The target was the archaeal large ribosomal subunit protein eL31.

Target sequence: MVKRKELKDGEHRRTYIVPLKKAYHVPRKKRAKVAVRVLREFIARHLRNPETIIIHEKVNEEIWSRSIEKPPRRIKVDVEFTVEEGKVVEARVLPPGWEEEEE

Starting nanobody, numbered sequentially along the chain: AVQLQASGGGFVQPGGSLRLSCAASGFTIILYGMGWFRQAPGKEREFVSYISFGGRVTYYEDSVKGRFTISRDNSKNTVYLQMNSLRAEDTATYYCAARASFGRGSPRDNVKYWGQGTQVTVSS

Structure prediction before any mutation:
Amino acid sequence: MVKRKELKDGEHRRTYIVPLKKAYHVPRKKRAKVAVRVLREFIARHLRNPETIIIHEKVNEEIWSRSIEKPPRRIKVDVEFTVEEGKVVEARVLPPGWEEEEE
Amino acid sequence: AVQLQASGGGFVQPGGSLRLSCAASGFTIILYGMGWFRQAPGKEREFVSYISFGGRVTYYEDSVKGRFTISRDNSKNTVYLQMNSLRAEDTATYYCAARASFGRGSPRDNVKYWGQGTQVTVSS
């Protein structure tokens, strides 16, 4: 709901800091996998269930980078999404600053 | 090494059709918006068409709307341009392109990778 009142049709990019602490409530061997699911669910809620959410491989690697048992407690991501008729139709989750032009 | 290989160009009569293909190697197109541009001799390269990373969003230059259709097949790492009802003014070298990020401009901005061109000639 909140996203619709401020979104123009077209292309958008936003930065989120996504809490992943819920992944620590499951057995150690499942934590990184659950952290990725928590990330996906966070983005789906905030963008109101876009038809497509693609997570960049580098974001996934960041979650797994230390070990399966020790995902980061939070992750900073950029999300690029496209709005049509007031609805988010596509989104992708990227590392911060991914492929942006330098000043 | 990243490559975008465009193919499918050729000689065709006005009113005819061609299908261009652009096969990517060295990267997967699933995270890239893909586009087609064209350049006629003595003119600047101009935008033709764009398809988003998920395929849900497409843009076309006004002069080709209704005649050209862009599509993608991520399983083949390939993007296509179906060109129907061709006209002499469509004669150009056609280039495919990969756009990594939205940046701040339109879908025709921020090209990261350019392909080699394929020649399309429309003549009686």

All structures and binding effects described here were computed, and none was measured.

The first candidate carried R99→F in the binder's CDR3. Note that this change was expected to weaken the complex greatly compared with the parent, meaning the best design so far, here the starting nanobody. R99 had formed a salt bridge with target E11. Phenylalanine has no charge to offer a carboxylate, which may be why the candidate had no reliably predicted binding position.

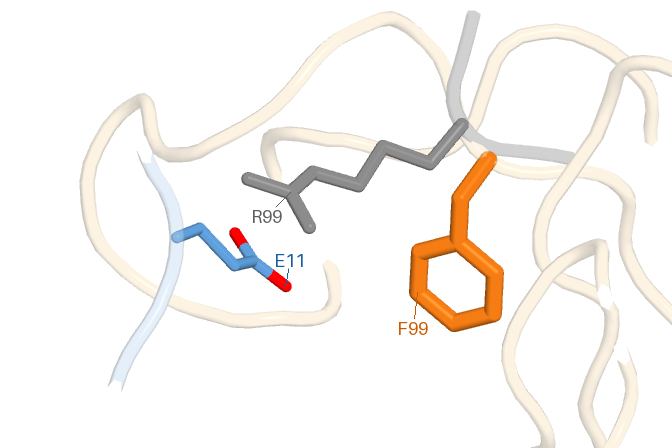
R99→F near target E11, with the old side chain in gray, the new one in orange and the target in blue. Only one of the repeated predictions is pictured each time, with dashes for its possible hydrogen bonds; a bond that most other predictions lack is treated as absent in the text.

The second candidate tried F102→H, also in CDR3. Think of it as a large downgrade to predicted binding. F102 had rested against target E11, E80 and F81 while its backbone hydrogen-bonded to E80. With histidine, the arrangement of the complex became uncertain, suggesting that a smaller, more polar ring filled this site less well.

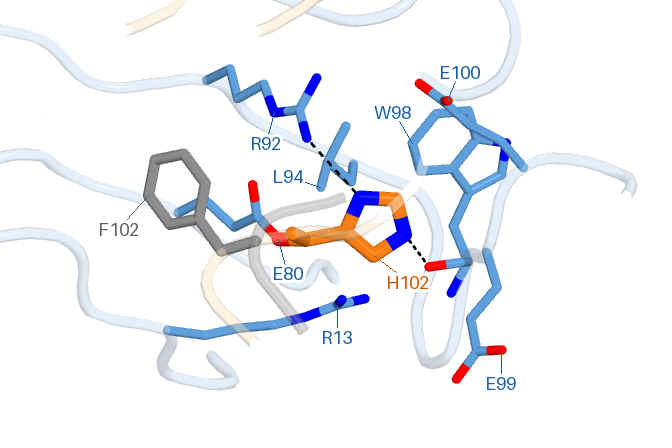
F102→H, shown with target residues including R13, E80, R92 and W98.

Next came R99→G. In terms of predicted binding, it made the binder far inferior to the parent. Glycine removed the side chain that had paired with target E11, and no dependable pose emerged. Since a bulky ring and no side chain at all both fared badly, the lost positive charge was the likely common cause.

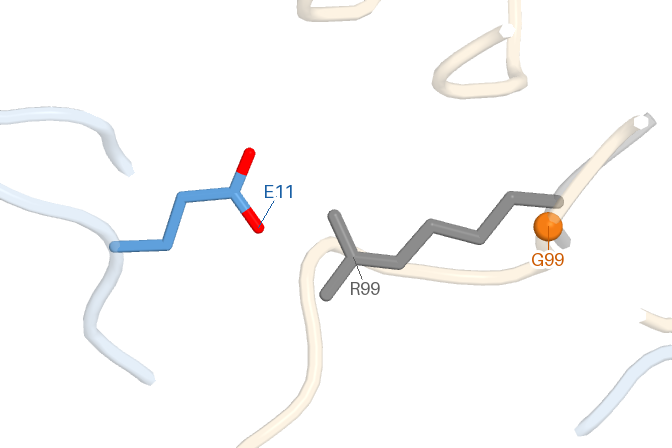
R99→G beside target E11.

V57→H, in CDR2, was expected to weaken the complex. Valine had touched target T82, and histidine kept that contact while also reaching target E84. Elsewhere, however, binder K112 lost its salt bridge with target E99. The larger side chain may have disturbed the wider fit, so a local gain had to be weighed against the whole interface.

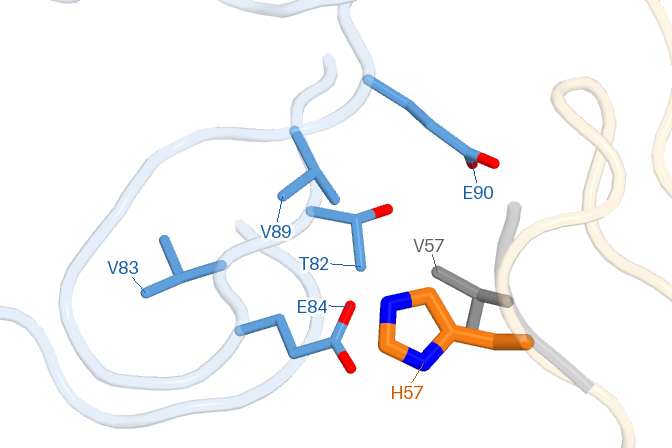
V57→H among target T82, V83, E84, V89 and E90.

The next change was F102→R. Think of this as a severe downgrade to modelled binding. Arginine might have seemed a natural partner for target E11 and E80, but the binder could no longer be placed with confidence. The phenyl ring had probably been useful for its packing against those residues and target F81, which a complementary charge did not replace.

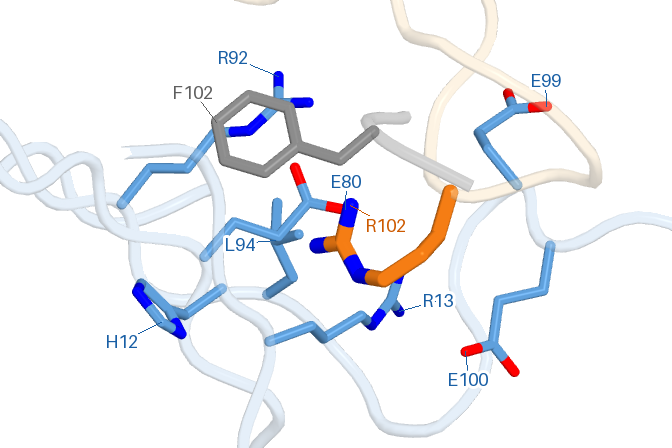
F102→R laid onto the parent's pose, with target residues including H12, R13, E80 and R92.

With R56→G in CDR2, the binder was predicted to be inferior to the parent. R56 had formed salt bridges with target E51 and E84, lain against V89 and E90, and hydrogen-bonded to E90 through its backbone. The glycine candidate had no well-defined pose, plausibly because it gave up both charge and packing while loosening the loop.

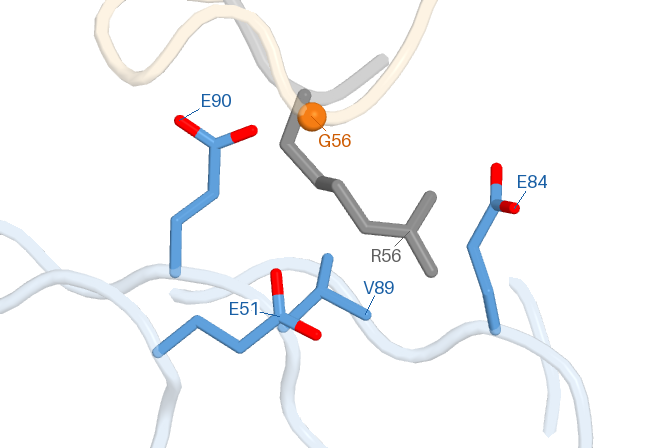
R56→G with target E51, E84, V89 and E90.

Another candidate carried F102→M. Note that this was expected to weaken the complex sharply. No trustworthy arrangement replaced the ring's contacts with target E11, E80 and F81. Methionine is hydrophobic but flexible, so the site appeared to need the flat, rigid shape of phenylalanine as well as its nonpolar character.

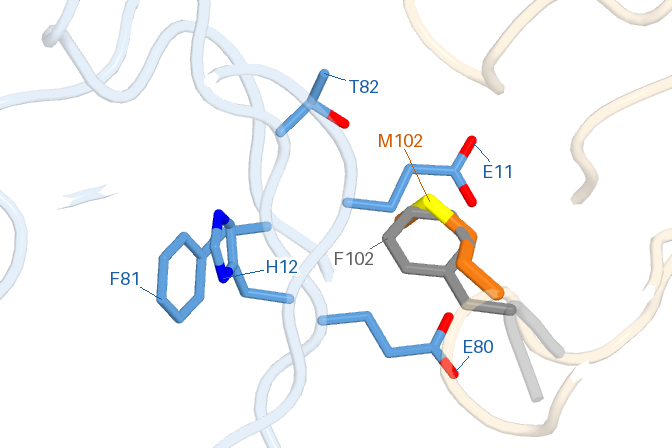
F102→M alongside target E11, H12, E80, F81 and T82.

P107→F, in CDR3, was best thought of as neutral for predicted binding. Proline had only grazed target E11, and phenylalanine made no consistent contact with the target, although binder S101 gained packing against target W98. The added bulk apparently had little to engage, and the change was not carried forward.

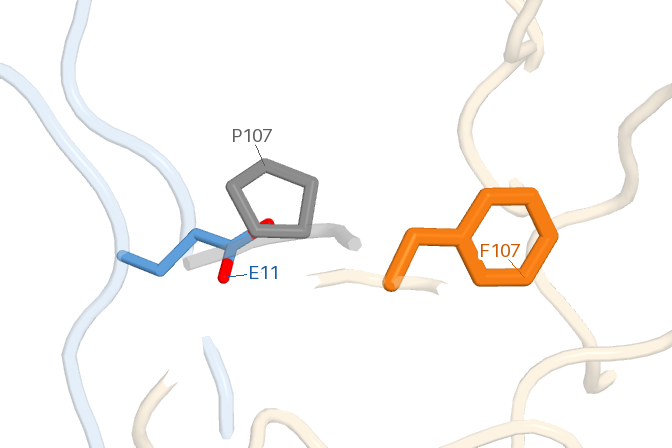
P107→F near target E11.

The following candidate introduced G54→N in CDR2. In terms of computed binding, it fell far below the parent. The backbone of G54 had hydrogen-bonded to target E90, and with asparagine the binder's placement became unreliable. Glycine permits tight turns and close approaches, so a side chain here may have distorted or crowded the loop around E90.

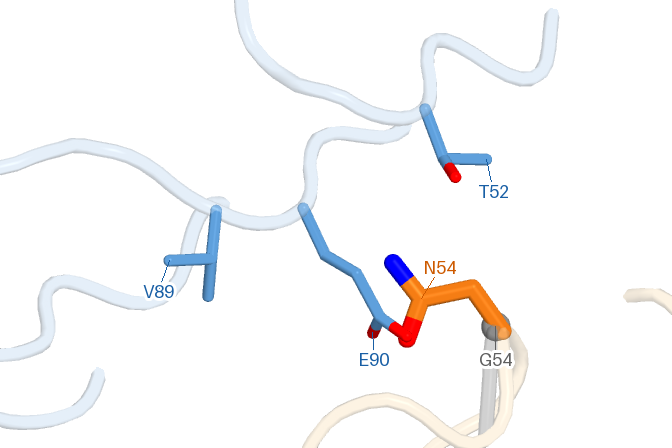
G54→N superimposed on the parent's pose, with target T52, V89 and E90.

P107→E was expected to weaken the complex greatly. Where proline had lightly brushed target E11, there was now a negative charge, and no convincing pose was found. Because phenylalanine had been tolerated here, repulsion from E11 was a likelier explanation than the loss of proline itself.

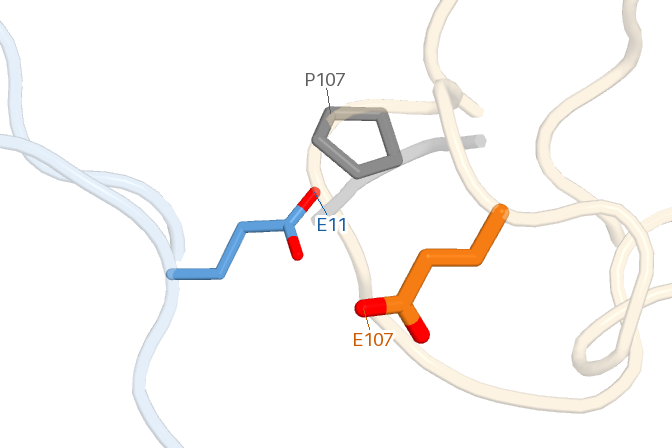
P107→E placed on the parent's pose, beside target E11.

Then came S52→T in CDR2. Think of it as a downgrade to predicted binding. Serine had hydrogen-bonded to target E90, whereas the threonine candidate could not be positioned reliably. Threonine retains a hydroxyl, but its extra methyl group may have crowded the site or turned that hydroxyl away.

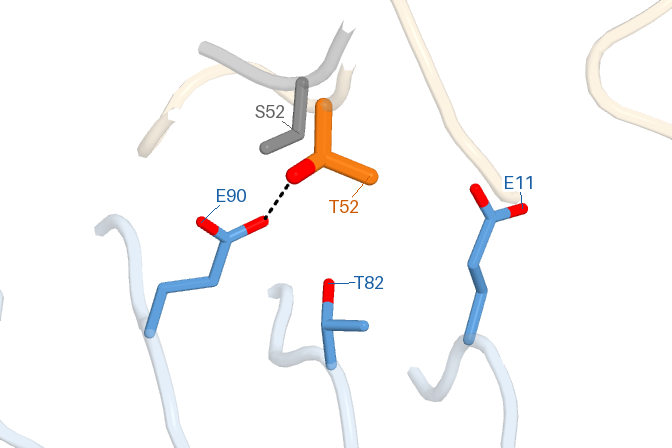
S52→T with target E11, T82 and E90.

A100→G, in CDR3, made the binder superior to the parent in predicted binding. Alanine had leaned on target E99 and made a backbone hydrogen bond to target R92, while glycine only skimmed both. Binder F102 gained packing against R92, and binder V57 lost its contact with target T82. These contacts alone did not explain the gain, though a more flexible backbone may have let the F102 ring settle better. This candidate became the parent.

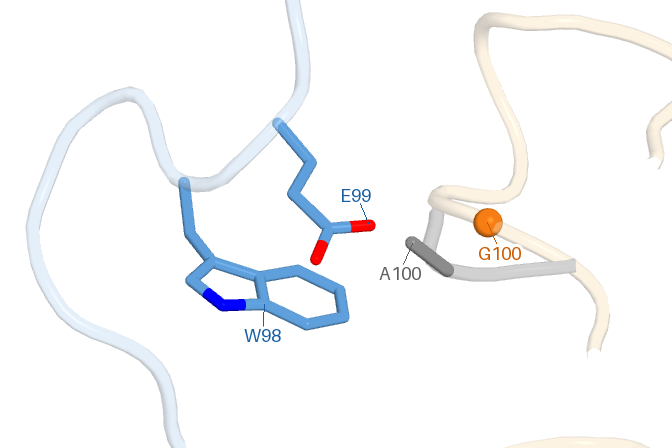
A100→G near target W98 and E99.

On the parent carrying G100, the next change was S52→R. Note that it was expected to weaken the complex severely. The serine that had hydrogen-bonded to target E90 was gone, and no clear binding position remained. Although arginine could in principle pair with glutamate, this result and the threonine one suggested that there was room only for a small side chain.

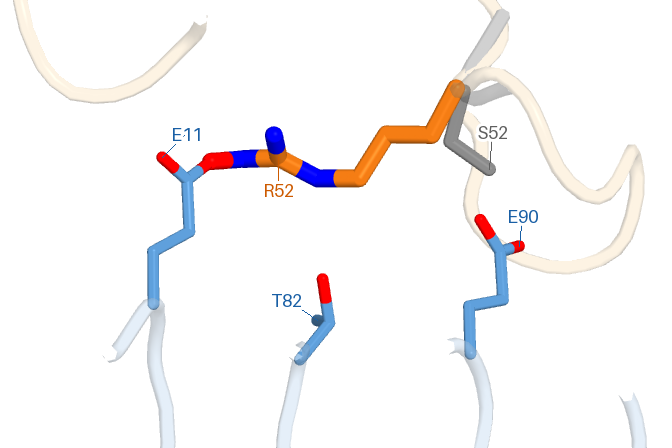
S52→R with target E11, T82 and E90.

S101→K, in CDR3, amounted to a downgrade to modelled binding. In the parent, serine had hydrogen-bonded to target R13 and E80 and touched W98. Lysine instead formed a salt bridge with target E99, and the binder shifted. Binder V57 regained target T82, and the backbones of binder F102 and G103 bonded to target E100 and E11, respectively. In CDR1, however, L31 came away from target I54 and H56, and Y32 from target W98. The new contacts apparently did not repay those losses.

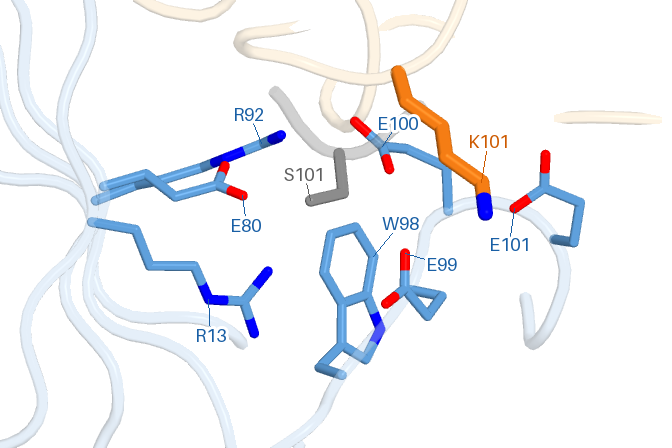
S101→K amid target residues including R13, E80, W98 and E99.

The same position was then tried as S101→R. In terms of predicted binding, this left the binder inferior to the parent. Arginine made salt bridges with target E80 and E100, but it also pressed against target R13, bringing like charges together where serine had made a hydrogen bond. Binder F102 also lost its packing against target R92. A small, neutral hydroxyl seemed to suit this mixed-charge site better than either long, positive side chain.

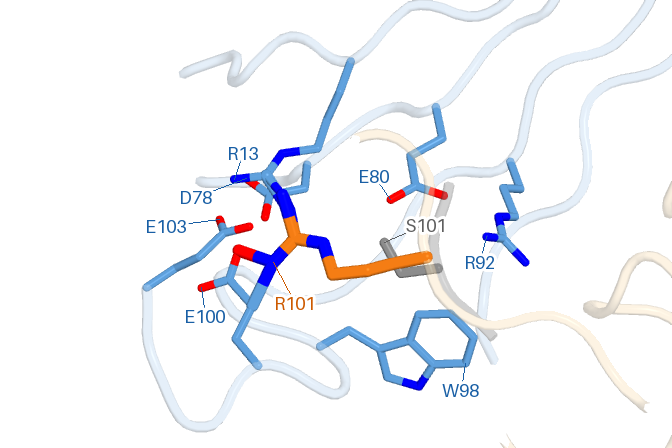
S101→R amid target residues including R13, E80, R92 and E100.

L31→I, in CDR1, was expected to strengthen the complex. Leucine had nestled against target I54 and H56, with a backbone hydrogen bond to R92. Isoleucine preserved all of this and extended the packing to target R92, L94 and W98. The two side chains are isomers, so the gain probably came from shape, with branching nearer the backbone fitting this patch more closely. The candidate, carrying both I31 and G100, became the parent.

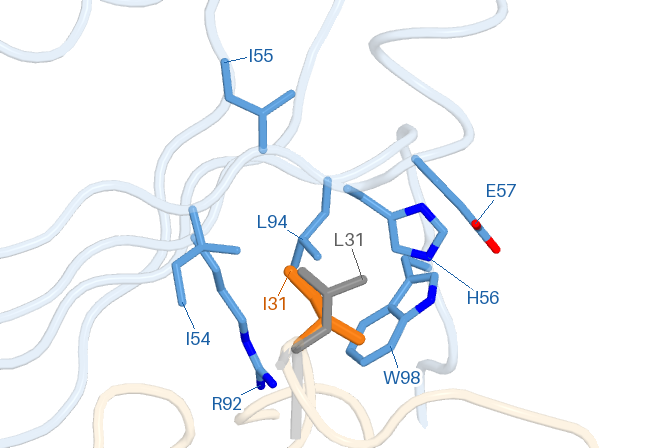
L31→I with target residues including I54, H56, R92, L94 and W98.

F102→H was then tried on this parent. Think of it as a downgrade to predicted binding. Histidine kept the contacts with target E11 and E80, including the backbone hydrogen bond, but lost target F81 and traded packing against target R92 for a hydrogen bond. Binder R56 also stopped packing against target E90. The penalty was milder than on the starting nanobody, perhaps because the retained changes helped hold the binder in place.

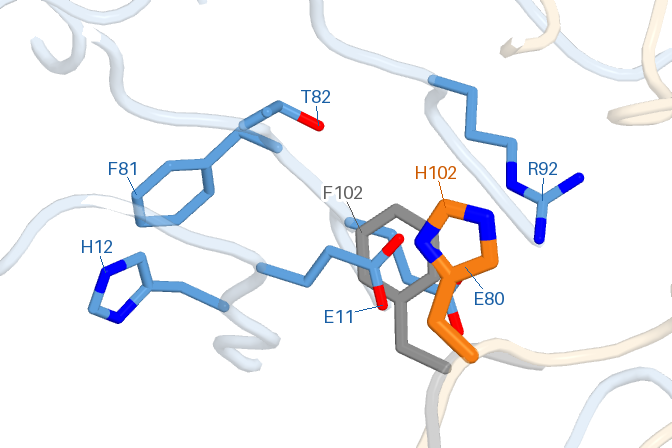
F102→H among target E11, H12, E80, F81, T82 and R92.

With F102→G, the binder was predicted to be far inferior to the parent. Glycine removed the ring that had lain against target E11, E80, F81 and R92, and the complex had no reliable geometry. Although glycine could still offer a backbone hydrogen bond, the side chain appeared to be needed as an anchor.

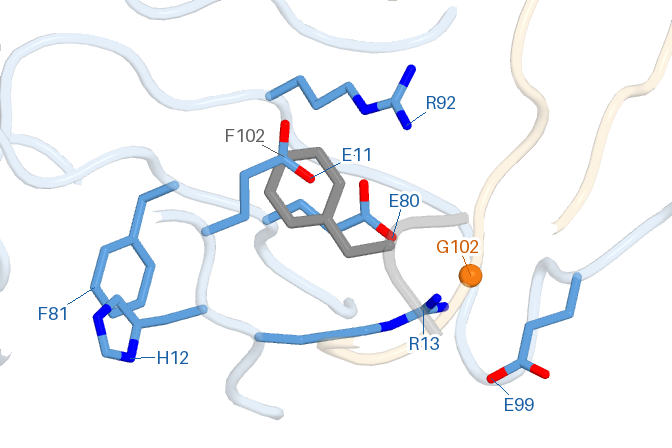
F102→G with target residues including E11, E80, F81 and R92.

The best design overall combined A100→G and L31→I. It was predicted to bind far better than the starting nanobody, and its interface was modelled with confidence.

Final sequence: AVQLQASGGGFVQPGGSLRLSCAASGFTIIIYGMGWFRQAPGKEREFVSYISFGGRVTYYEDSVKGRFTISRDNSKNTVYLQMNSLRAEDTATYYCAARGSFGRGSPRDNVKYWGQGTQVTVSS

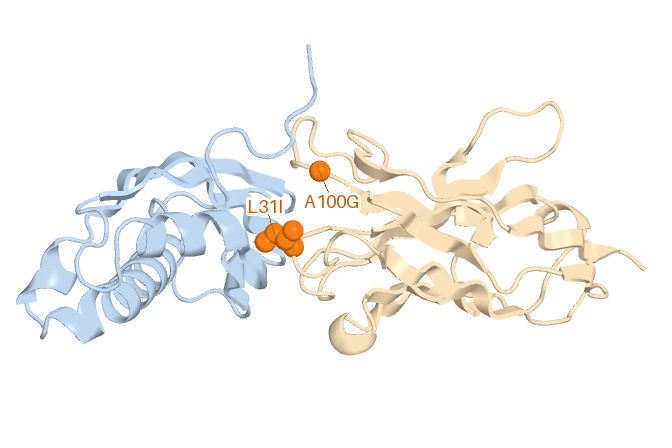
The whole final complex, with the target in pale blue, the binder in pale orange and the changes L31→I and A100→G marked by orange spheres.

Taken together, the predictions favored a binder that engaged this target with all three loops. In CDR1, they preferred isoleucine at position 31, fitted against target I54, H56, R92, L94 and W98. In CDR2, they favored a small S52 and a glycine at 54 for hydrogen bonding to target E90, R56 to pair with target E51 and E84, and valine over histidine at 57. Binder F53 and G55 also contacted the target but were never varied.

In CDR3, the predictions favored a positive R99 facing target E11, a small hydroxyl at 101 for target R13 and E80, and phenylalanine at 102, where every replacement fared worse. They also preferred glycine at 100, whose backbone did hydrogen-bond to target R92 in the final model. They disfavored extra bulk at 52 and 54, a negative charge at 107, and long positive side chains at 52, 101 and 102. Although the site was rich in glutamates, adding arginine or lysine never improved predicted binding, and the gains came from small adjustments to shape that left the existing charge pairs with target E11, E51 and E84 in place.